Side-chain swaps in a nanobody against a RelE/ParE family toxin

A tryptophan on a strand stood out at the edge of an otherwise helical site on the target, a type II toxin-antitoxin system RelE/ParE family toxin from Nitriliruptoria. The binder was a nanobody (VHH) of 112 residues. Every structure and binding outcome described here was computed, and none was measured.

Target sequence, possibly one domain of the protein: MSARFTVEWTQTAVDDLLSIIDDVVDRDGTEAAERLYGQITNVVAGLETMPFPCRVVPELEAEGIDGYRELVVGPYRLMFAVRGAAVVLLAVLDGRRDLSELLIDRALRERD

Starting binder sequence: EVQLVESGGGLVQAGGSLRLSCVASGISSGLYVMAWYRQPPGNERDWVATIFFDKTDYADSVKGRFTVSRDNAKNTLYLQMNSLEPEDTATYYCWDYLLEIWGQGTLVTVSS

In silico complex, binder last:
Amino acid sequence: MSARFTVEWTQTAVDDLLSIIDDVVDRDGTEAAERLYGQITNVVAGLETMPFPCRVVPELEAEGIDGYRELVVGPYRLMFAVRGAAVVLLAVLDGRRDLSELLIDRALRERD
Amino acid sequence: EVQLVESGGGLVQAGGSLRLSCVASGISSGLYVMAWYRQPPGNERDWVATIFFDKTDYADSVKGRFTVSRDNAKNTLYLQMNSLEPEDTATYYCWDYLLEIWGQGTLVTVSS
């Protein structure tokens, strides 16, 4: 039987997601926000069985930090780490921005 | 830290109405995916209603009598309960599907 992981959302990742959802409601309406919420949560649920095919966050890998992986949903990047039987969601960020400092900061906070 | 706090419970005669509130503190985003549950005295928690963005769903026992709604500006989820019956006597809880947290509950007692 395949390994199965528990997906855990950090408060910061929840705040990220809900801020994005608020913005989409304001910009594109509730139907668009519902679709995005469904897309993100469905893809995140897939991490219960297959977290390791996801790539290492490139900005962190460039700094020699390889313990953090990402999923991409449209323009959004979802950073996570695998800790034992848990997949810990650390960020949900708009990938059209330069995210290098933010991704590094989130990784360092998780280690601490 | 996010907390959910229910209020609006009390003693009401059969046929009466109450409106319950669930206020989320520690978060500034809307309450997009939420539920109401209830726990009758000496029994398990039962699902009452769910709100998913603009869509709602209800347990058969409350359909047509209860209405869930949300005011994102006030960070508040509501349960309007009409035509109350003694069988509606329970502690009512709100549930946040994303955070997987419960509120503390508010007691509703419906007398004959």
């Amino acid at each position: 039987m395949s390994a199965r992981f528990t997906v855990e959302w950090t408060q910061t990742a929840v705040d990220d997601l809900l801020s994005i959802i608020d913005d989409v409601v304001d910009r594109d309406g509730t139907e668009a926000a519902e679709r995005l919420y469904g897309q993100i949560t469905n893809v995140v649920a897939g991490l219960e069985t297959m977290p390791f095919p996801c790539r290492v966050v490139p900005e962190l890998e460039a700094e020699g930090i390889d313990g953090y992986r990402e999923l991409v949903v449209g323009p959004y990047r979802l950073m996570f780490a695998v800790r034992g039987a848990a997949v810990v969601l650390l960020a949900v960020l708009d990938g059209r921005r330069d995210l290098s400092e933010l991704l590094i900061d989130r990784a360092l906070r998780e280690r601490d | 830290e996010v907390q959910l706090v229910e209020s609006g419970g009390g003693l009401v005669q059969a046929g009466g109405s109450l409106r319950l509130s669930c206020v989320a503190s520690g978060i500034s985003s809307g309450l997009y995916v939420m539920a109401w549950y209830r726990q009758p005295p000496g029994n398990e928690r039962d699902w009452v209603a769910t709100i998913f963005f603009d869509k709602t769903d209800y347990a058969d026992s409350v359909k047509g009598r209860f209405t869930v709604s949300r005011d994102n500006a006030k960070n508040t989820l509501y349960l309007q309960m009409n035509s109350l019956e003694p069988e509606d006597t329970a502690t009512y809880y709100c549930w946040d599907y994303l955070l997987e947290i419960w509120g503390q509950g508010t007691l509703v007692t419906v007398s004959s």

Residues were numbered sequentially along each chain, without an antibody numbering scheme. In the starting model, the binder's CDR1 lay across target Leu18, Ile21, Asp22 and Val25 and reached Tyr37. CDR2 met target Thr30, Ala33, Glu34, Tyr37 and Ile21, with a salt bridge from binder Lys55 to Glu34. CDR3 touched the tryptophan, target Trp9, and its neighbours. A script chose the swaps and applied them to the best design so far, called the baseline.

The first variant swapped Ser28 to Thr and Val33 to Asp, both in CDR1. The predicted effect on affinity was beneficial. Position 28 only grazed target Asp22, before and after. Val33 had rested against target Tyr37, and Asp33 kept that contact while adding a hydrogen bond. A carboxylate is a good acceptor for a tyrosine hydroxyl, so this bond was a plausible source of the gain, although neither swap was tested alone. Both were carried into the new baseline.

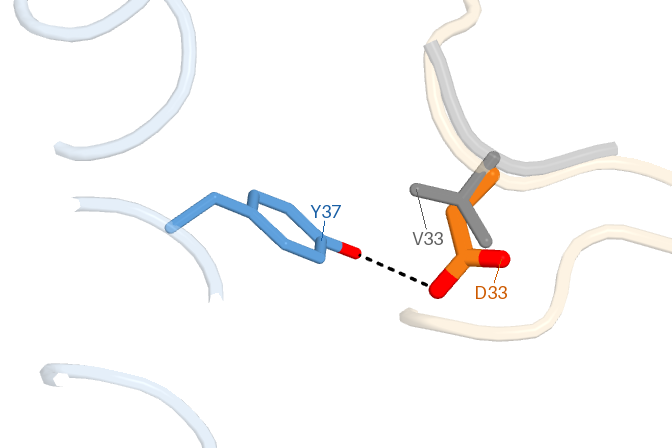
Binder Val33 to Asp beside target Tyr37, with the old side chain gray, the new one orange and target residues blue, as in all the close-ups. In every panel, a dashed line is a polar contact in that particular model; the discussion ignores those that don't recur across predictions.

Given Thr28 to Asp and Ser29 to Glu in CDR1, the next variant was expected to fall far short of the baseline. It had no reliable bound pose. Thr28 had been close to target Asp22, and Ser29 had hydrogen-bonded to that residue while touching Leu18. The swaps brought two negative charges toward a helix that already carried Asp15, Asp16 and Asp22, making repulsion a reasonable inference.

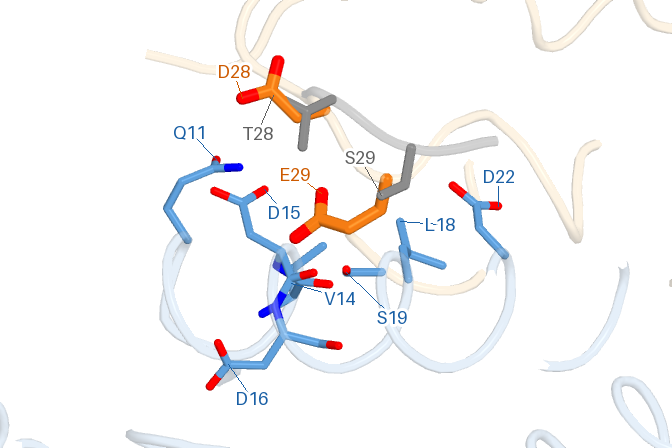
Thr28 to Asp and Ser29 to Glu, laid onto the baseline pose near target Asp15, Asp16, Leu18 and Asp22.

In CDR3, Leu98 to Gln with Leu99 to Asp was predicted to bind far worse than the baseline. The model could not place this binder with confidence. Leu98 had nestled among target Trp9, Val14, Leu17 and Leu18, and Leu99 had touched Val14. Polar side chains give up favourable contacts with water when buried against such nonpolar groups, which may have been the cost here. Asp99 could also have been repelled by nearby target Asp15.

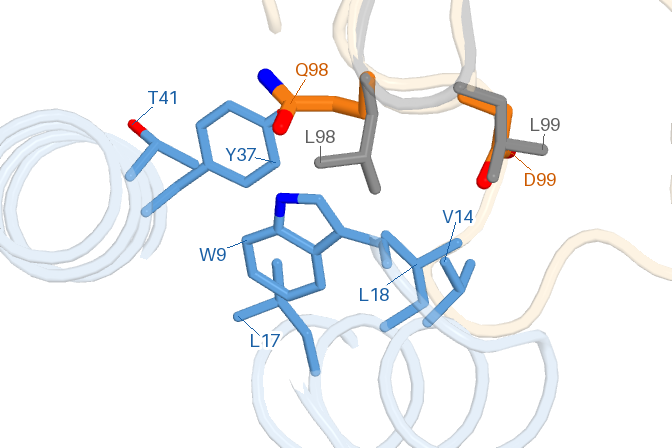
Leu98 to Gln and Leu99 to Asp, overlaid on the baseline pose with target Trp9, Val14, Leu17 and Leu18.

For Ser29 to Thr in CDR1 together with Leu99 to Phe in CDR3, the computed call was worse. Thr29 touched target Leu18 and Asp22 but lacked the hydrogen bond that serine had made to Asp22. Phe99 spread beyond the leucine's contact with target Val14 to reach Gln11 and Leu18. The broader packing did not yield a better design. The lost bond may have mattered, or the ring may have suited this partly polar spot poorly.

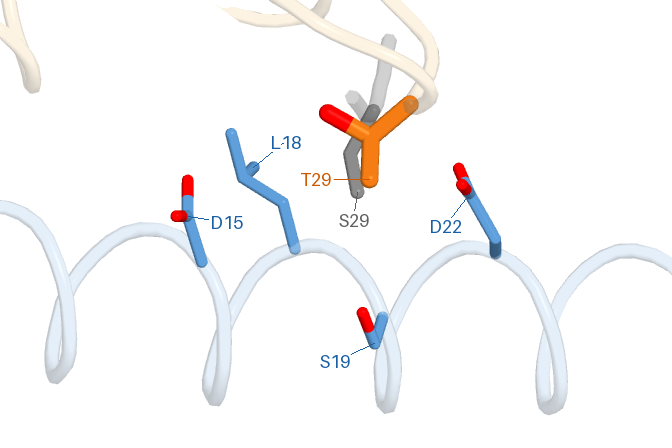
Ser29 to Thr among target Asp15, Leu18, Ser19 and Asp22.

Ser29 to His in CDR1 and Leu98 to Lys in CDR3 were evaluated next. This binder was predicted to bind far more weakly than the baseline, and no dependable pose emerged. It had given up the serine that bonded to target Asp22 and the leucine that lay against Trp9, Val14, Leu17 and Leu18. Those nonpolar residues offered no partner for a lysine's charge, so position 98 was the likelier culprit.

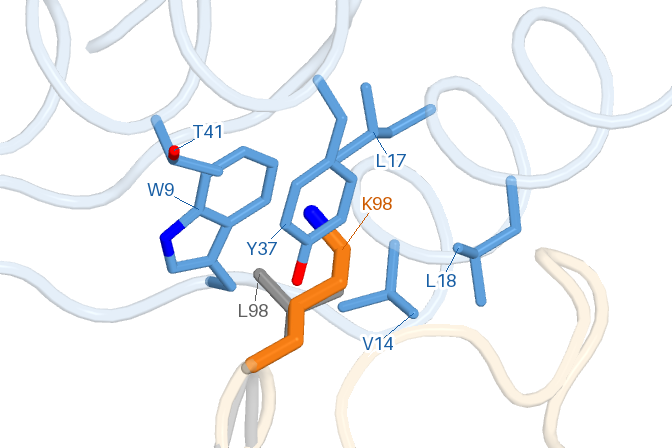
Leu98 to Lys, set on the baseline pose facing target Trp9, Val14, Leu17 and Leu18.

Tyr32 to Val in CDR1 with Leu98 to Arg in CDR3 likely made a far looser binder. Its position on the target was unresolved. Tyr32 had covered target Leu18, Ile21, Asp22 and Val25 and hydrogen-bonded to Asp22, whereas valine is much shorter and has no side-chain donor. Arginine brought another charge to the nonpolar patch by target Trp9. Either swap could have been enough.

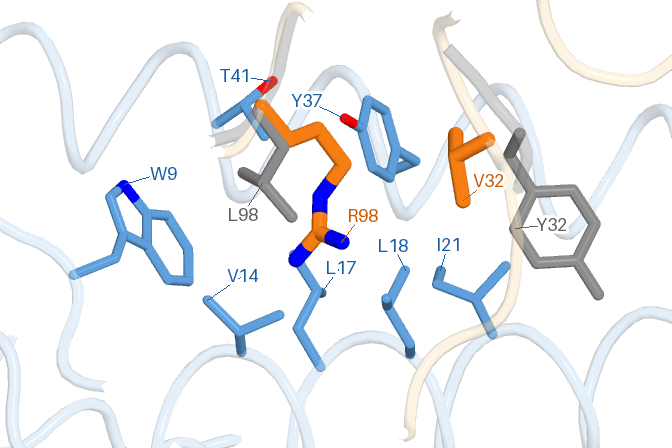
Tyr32 to Val and Leu98 to Arg, placed on the baseline pose with target Trp9, Val14, Leu17, Leu18 and Ile21.

With Phe53 to Thr in CDR2 and Leu98 to Tyr in CDR3, the expected effect on affinity was strongly detrimental. No convincing complex was found. Phe53 had sat among target Ile21, Thr30, Ala33, Glu34 and Tyr37, a space that threonine probably could not fill. Tyrosine may have been too large or too polar for the leucine's place beside target Trp9, but the paired swaps left that open.

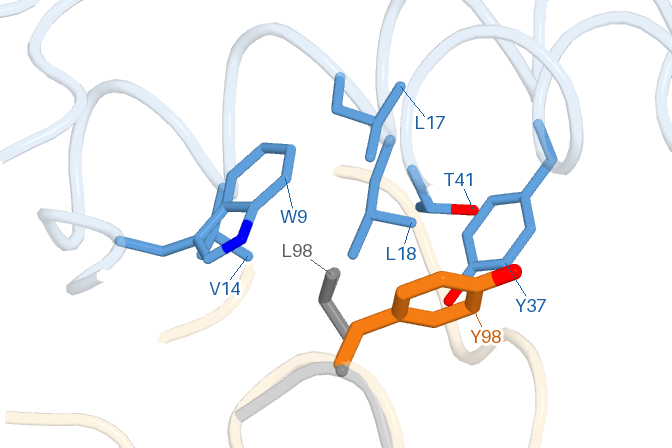
Leu98 to Tyr, superposed on the baseline pose near target Trp9, Val14, Leu17 and Leu18.

Given Phe53 to Asn alone, the variant was expected to bind far less well than the baseline. It too lacked a trustworthy pose, and this time a single swap was responsible. A small polar amide had replaced the ring that spanned target Ile21, Ala33 and Tyr37 and leaned on Thr30 and Glu34. The result suggested that this broad nonpolar contact anchored the binder.

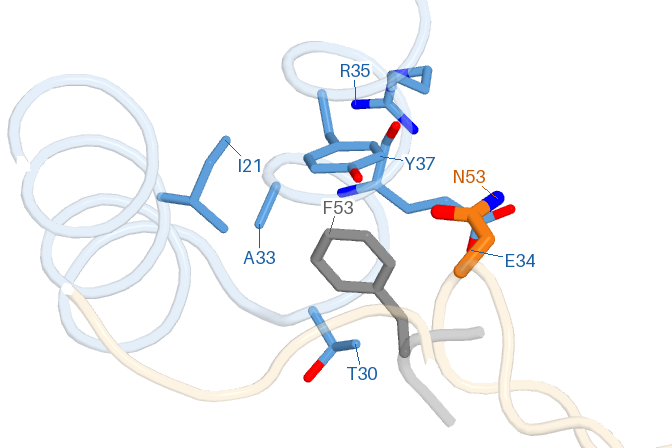
Phe53 to Asn, laid onto the baseline pose amid target Ile21, Thr30, Ala33, Glu34 and Tyr37.

Versus the baseline, Phe52 to Tyr with Phe53 to His in CDR2 was modelled to bind far worse. The binding arrangement was uncertain. Phe52 had lain against target Glu34 and Tyr37, next to the pocket occupied by Phe53. Both replacements were aromatic, but tyrosine added a hydroxyl and histidine was smaller and more polar. Keeping rings at both positions was apparently not sufficient.

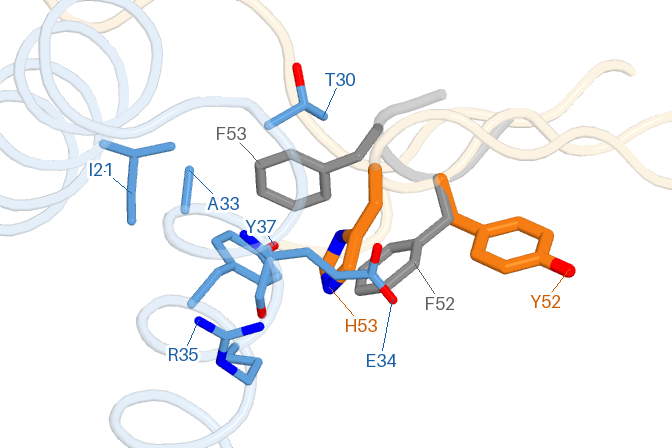
Phe52 to Tyr and Phe53 to His, overlaid on the baseline pose with target Ile21, Ala33, Glu34 and Tyr37.

For Ser29 to His in CDR1 with Tyr97 to Thr in CDR3, the predicted call was better. His29 kept the contact with target Leu18 and exchanged the serine's hydrogen bond to Asp22 for one to Asp15, against which it also packed. Histidine can donate a hydrogen bond to an acid without bringing negative charge. Position 97 made no consistent target contact with either residue, though an indirect effect on the loop remained possible. Both swaps entered the baseline. That His29 was accommodated here strengthened the suspicion that Lys98 had caused the earlier loss.

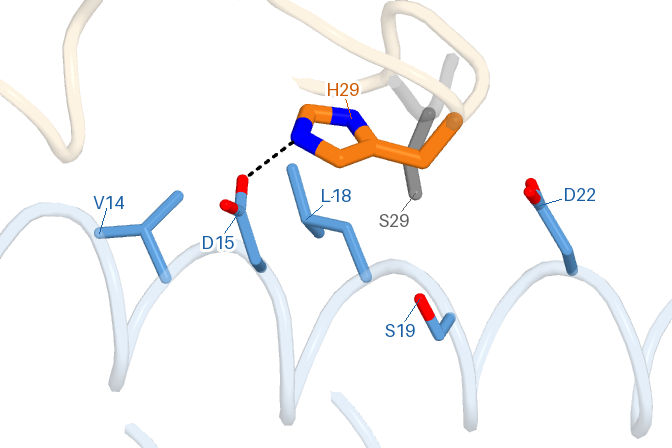
Ser29 to His beside target Asp15, Leu18 and Asp22.

Phe53 to Arg was then evaluated in CDR2. This binder was expected to bind more weakly than the baseline. The pose shifted, and Arg53 left the phenylalanine's pocket to form salt bridges with target Asp22 and Asp26 and to touch Val25. Binder Ile27, Tyr32 and Phe52 picked up contacts with target Gln11, Leu18 and Thr30, respectively. However, binder His29 lost its hold on Asp15, and the Gly30 backbone lost its hydrogen bond to Asp22. The new salt bridges seemingly did not repay the vacated pocket and broken CDR1 bonds.

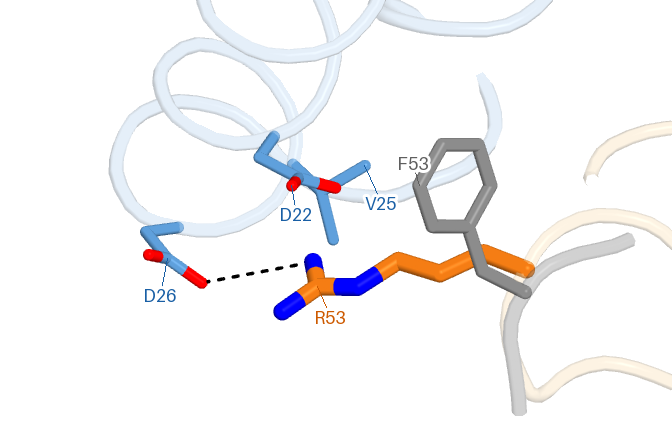
Phe53 to Arg with target Asp22, Val25 and Asp26, the previous binder laid onto the new pose.

Leu99 to Arg in CDR3 likely made a tighter binder than the baseline. Arg99 retained the leucine's packing on target Val14 and added a hydrogen bond to Gln11 and a salt bridge to Asp15. Arginine appeared to suit this boundary, with an aliphatic stem for the nonpolar residue and a charged tip for the polar ones. Binder His29 lost its contacts with Asp15, so the gain came despite a change of partner for that acid. Arg99 was carried forward.

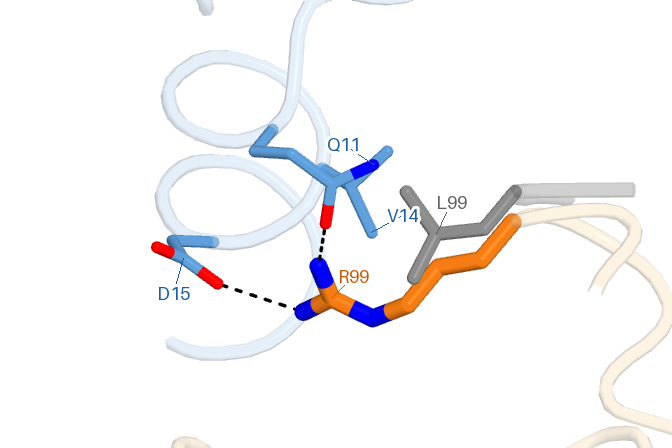
Leu99 to Arg with target Gln11, Val14 and Asp15.

For Phe53 to Leu in CDR2 combined with Arg99 to Asn in CDR3, the predicted effect on affinity was severely detrimental. Leu53 touched only target Ala33 and Glu34, leaving Ile21, Thr30 and Tyr37 out of its reach. Asn99 merely brushed target Gln11 and Val14, with neither the hydrogen bond nor the salt bridge. Binder His29 regained its bond to Asp15, but that was not enough. Both replacements seemed too short for their sites, even though leucine was still hydrophobic.

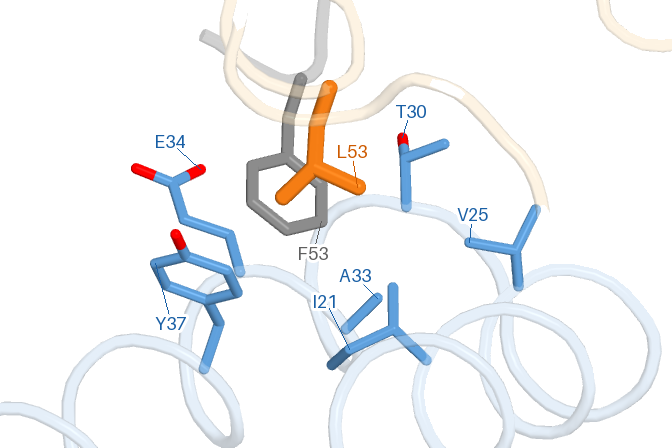
Phe53 to Leu among target Ile21, Thr30, Ala33, Glu34 and Tyr37.

Given Tyr32 to Asn in CDR1, the variant was expected to fall short of the baseline. Tyrosine had packed against target Ile21, Asp22 and Val25 and hydrogen-bonded to Asp22, while asparagine only skimmed Ile21. Binder Leu98 also traded its contact with target Tyr37 for one with Leu18. An amide can donate hydrogen bonds, but this one presumably lacked the reach and surface of the ring.

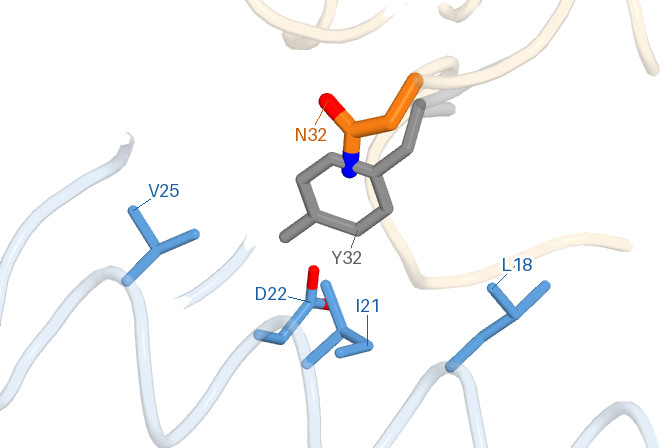
Tyr32 to Asn near target Leu18, Ile21, Asp22 and Val25.

Versus the baseline, Phe52 to Asp with Asp54 to Gln in CDR2 was predicted to bind far worse. Asp52 lost the ring's packing on target Glu34 and Tyr37 and put a negative charge close to Glu34. Binder Lys55 also stopped packing against that glutamate. Gln54 touched target Thr30 just as the aspartate had, so lost packing and repulsion at position 52 offered the more likely explanation.

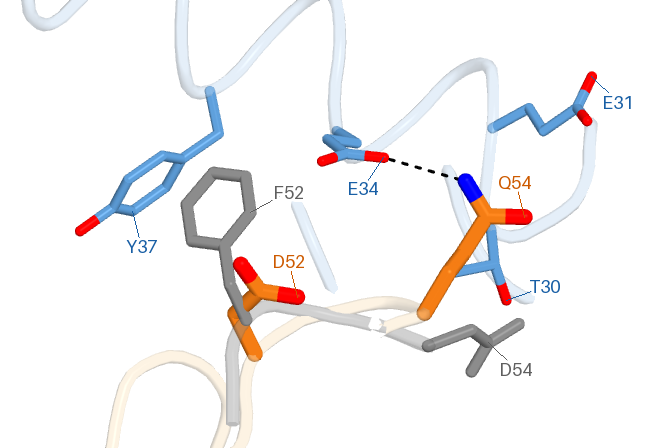
Phe52 to Asp and Asp54 to Gln with target Thr30, Glu31, Glu34 and Tyr37.

For Asp33 to Ile in CDR1 plus Phe53 to Asn in CDR2, the computed call was far worse. No credible pose was obtained. Isoleucine could not supply the aspartate's hydrogen bond to target Tyr37, and the ring that filled the neighbouring pocket was gone. Asn53 alone had been enough to lose the pose on an earlier baseline, so this variant said little about Ile33.

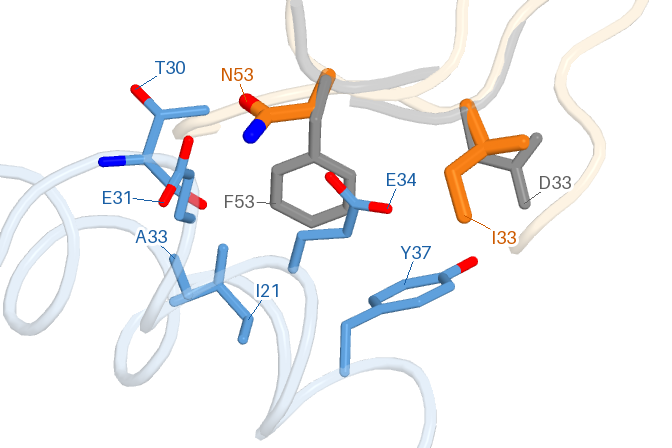
Asp33 to Ile and Phe53 to Asn, set on the baseline pose with target Ile21, Ala33, Glu34 and Tyr37.

His29 to Gln and Tyr32 to Trp were evaluated together in CDR1. This binder was predicted to bind about as strongly as the baseline. His29 had touched only target Leu18, whereas Gln29 also packed on Asp15 and Ser19 and hydrogen-bonded to Ser19 and the Asp15 backbone. Trp32 preserved the tyrosine's packing on target Ile21 and Val25 and its hydrogen bond to Asp22, though it no longer packed on Asp22. Binder Leu98 gained a contact with Leu18. The contacts did not explain why the extra bonds brought no gain, and the baseline was kept.

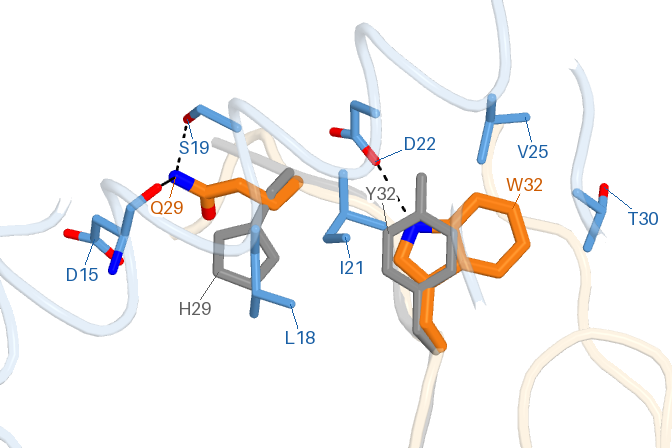
His29 to Gln and Tyr32 to Trp along target Asp15, Leu18, Ser19, Ile21, Asp22 and Val25.

The best design overall carried Ser28 to Thr, Ser29 to His, Val33 to Asp, Tyr97 to Thr and Leu99 to Arg. It was predicted to bind far better than the starting nanobody, with moderate confidence in the modelled interface.

Final binder sequence: EVQLVESGGGLVQAGGSLRLSCVASGITHGLYDMAWYRQPPGNERDWVATIFFDKTDYADSVKGRFTVSRDNAKNTLYLQMNSLEPEDTATYYCWDTLREIWGQGTLVTVSS

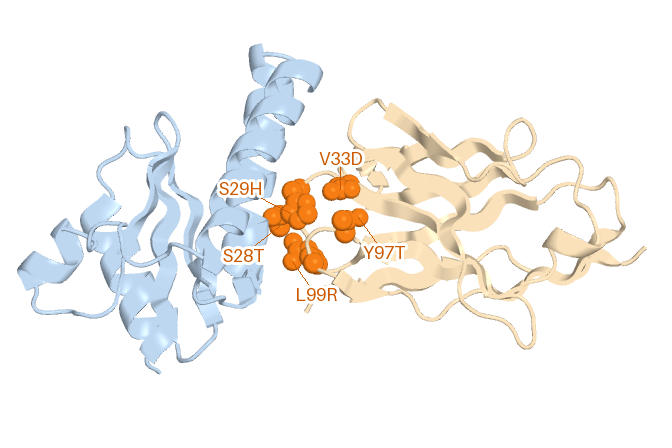
The whole final complex, with the target pale blue, the binder pale orange and the side chains that differ from the start as orange spheres.

Taken together, the predictions favoured a binder that covered this target's nonpolar patches and offered matching polar groups at their edges. Phenylalanine was preferred at binder position 53, in the pocket of target Ile21, Thr30, Ala33, Glu34 and Tyr37, with Phe52 alongside. Leucine was preferred at 98, against target Trp9 and Val14, although its replacements were only tested with other swaps. Position 32 favoured a large ring able to donate a hydrogen bond to target Asp22, either tyrosine or, in one paired variant, tryptophan.

Around that core, the predictions favoured arginine at binder position 99 for target Gln11, Val14 and Asp15, and less certainly aspartate at 33 for Tyr37. Position 29 accommodated serine, histidine or glutamine. The final model also retained the binder's Gly30 backbone bond to target Asp22 and its Lys55 salt bridge to Glu34. The models argued against smaller or more polar residues at 53, short side chains at 32, polar or charged ones at 98, and new acids facing target Asp15, Asp22 or Glu34.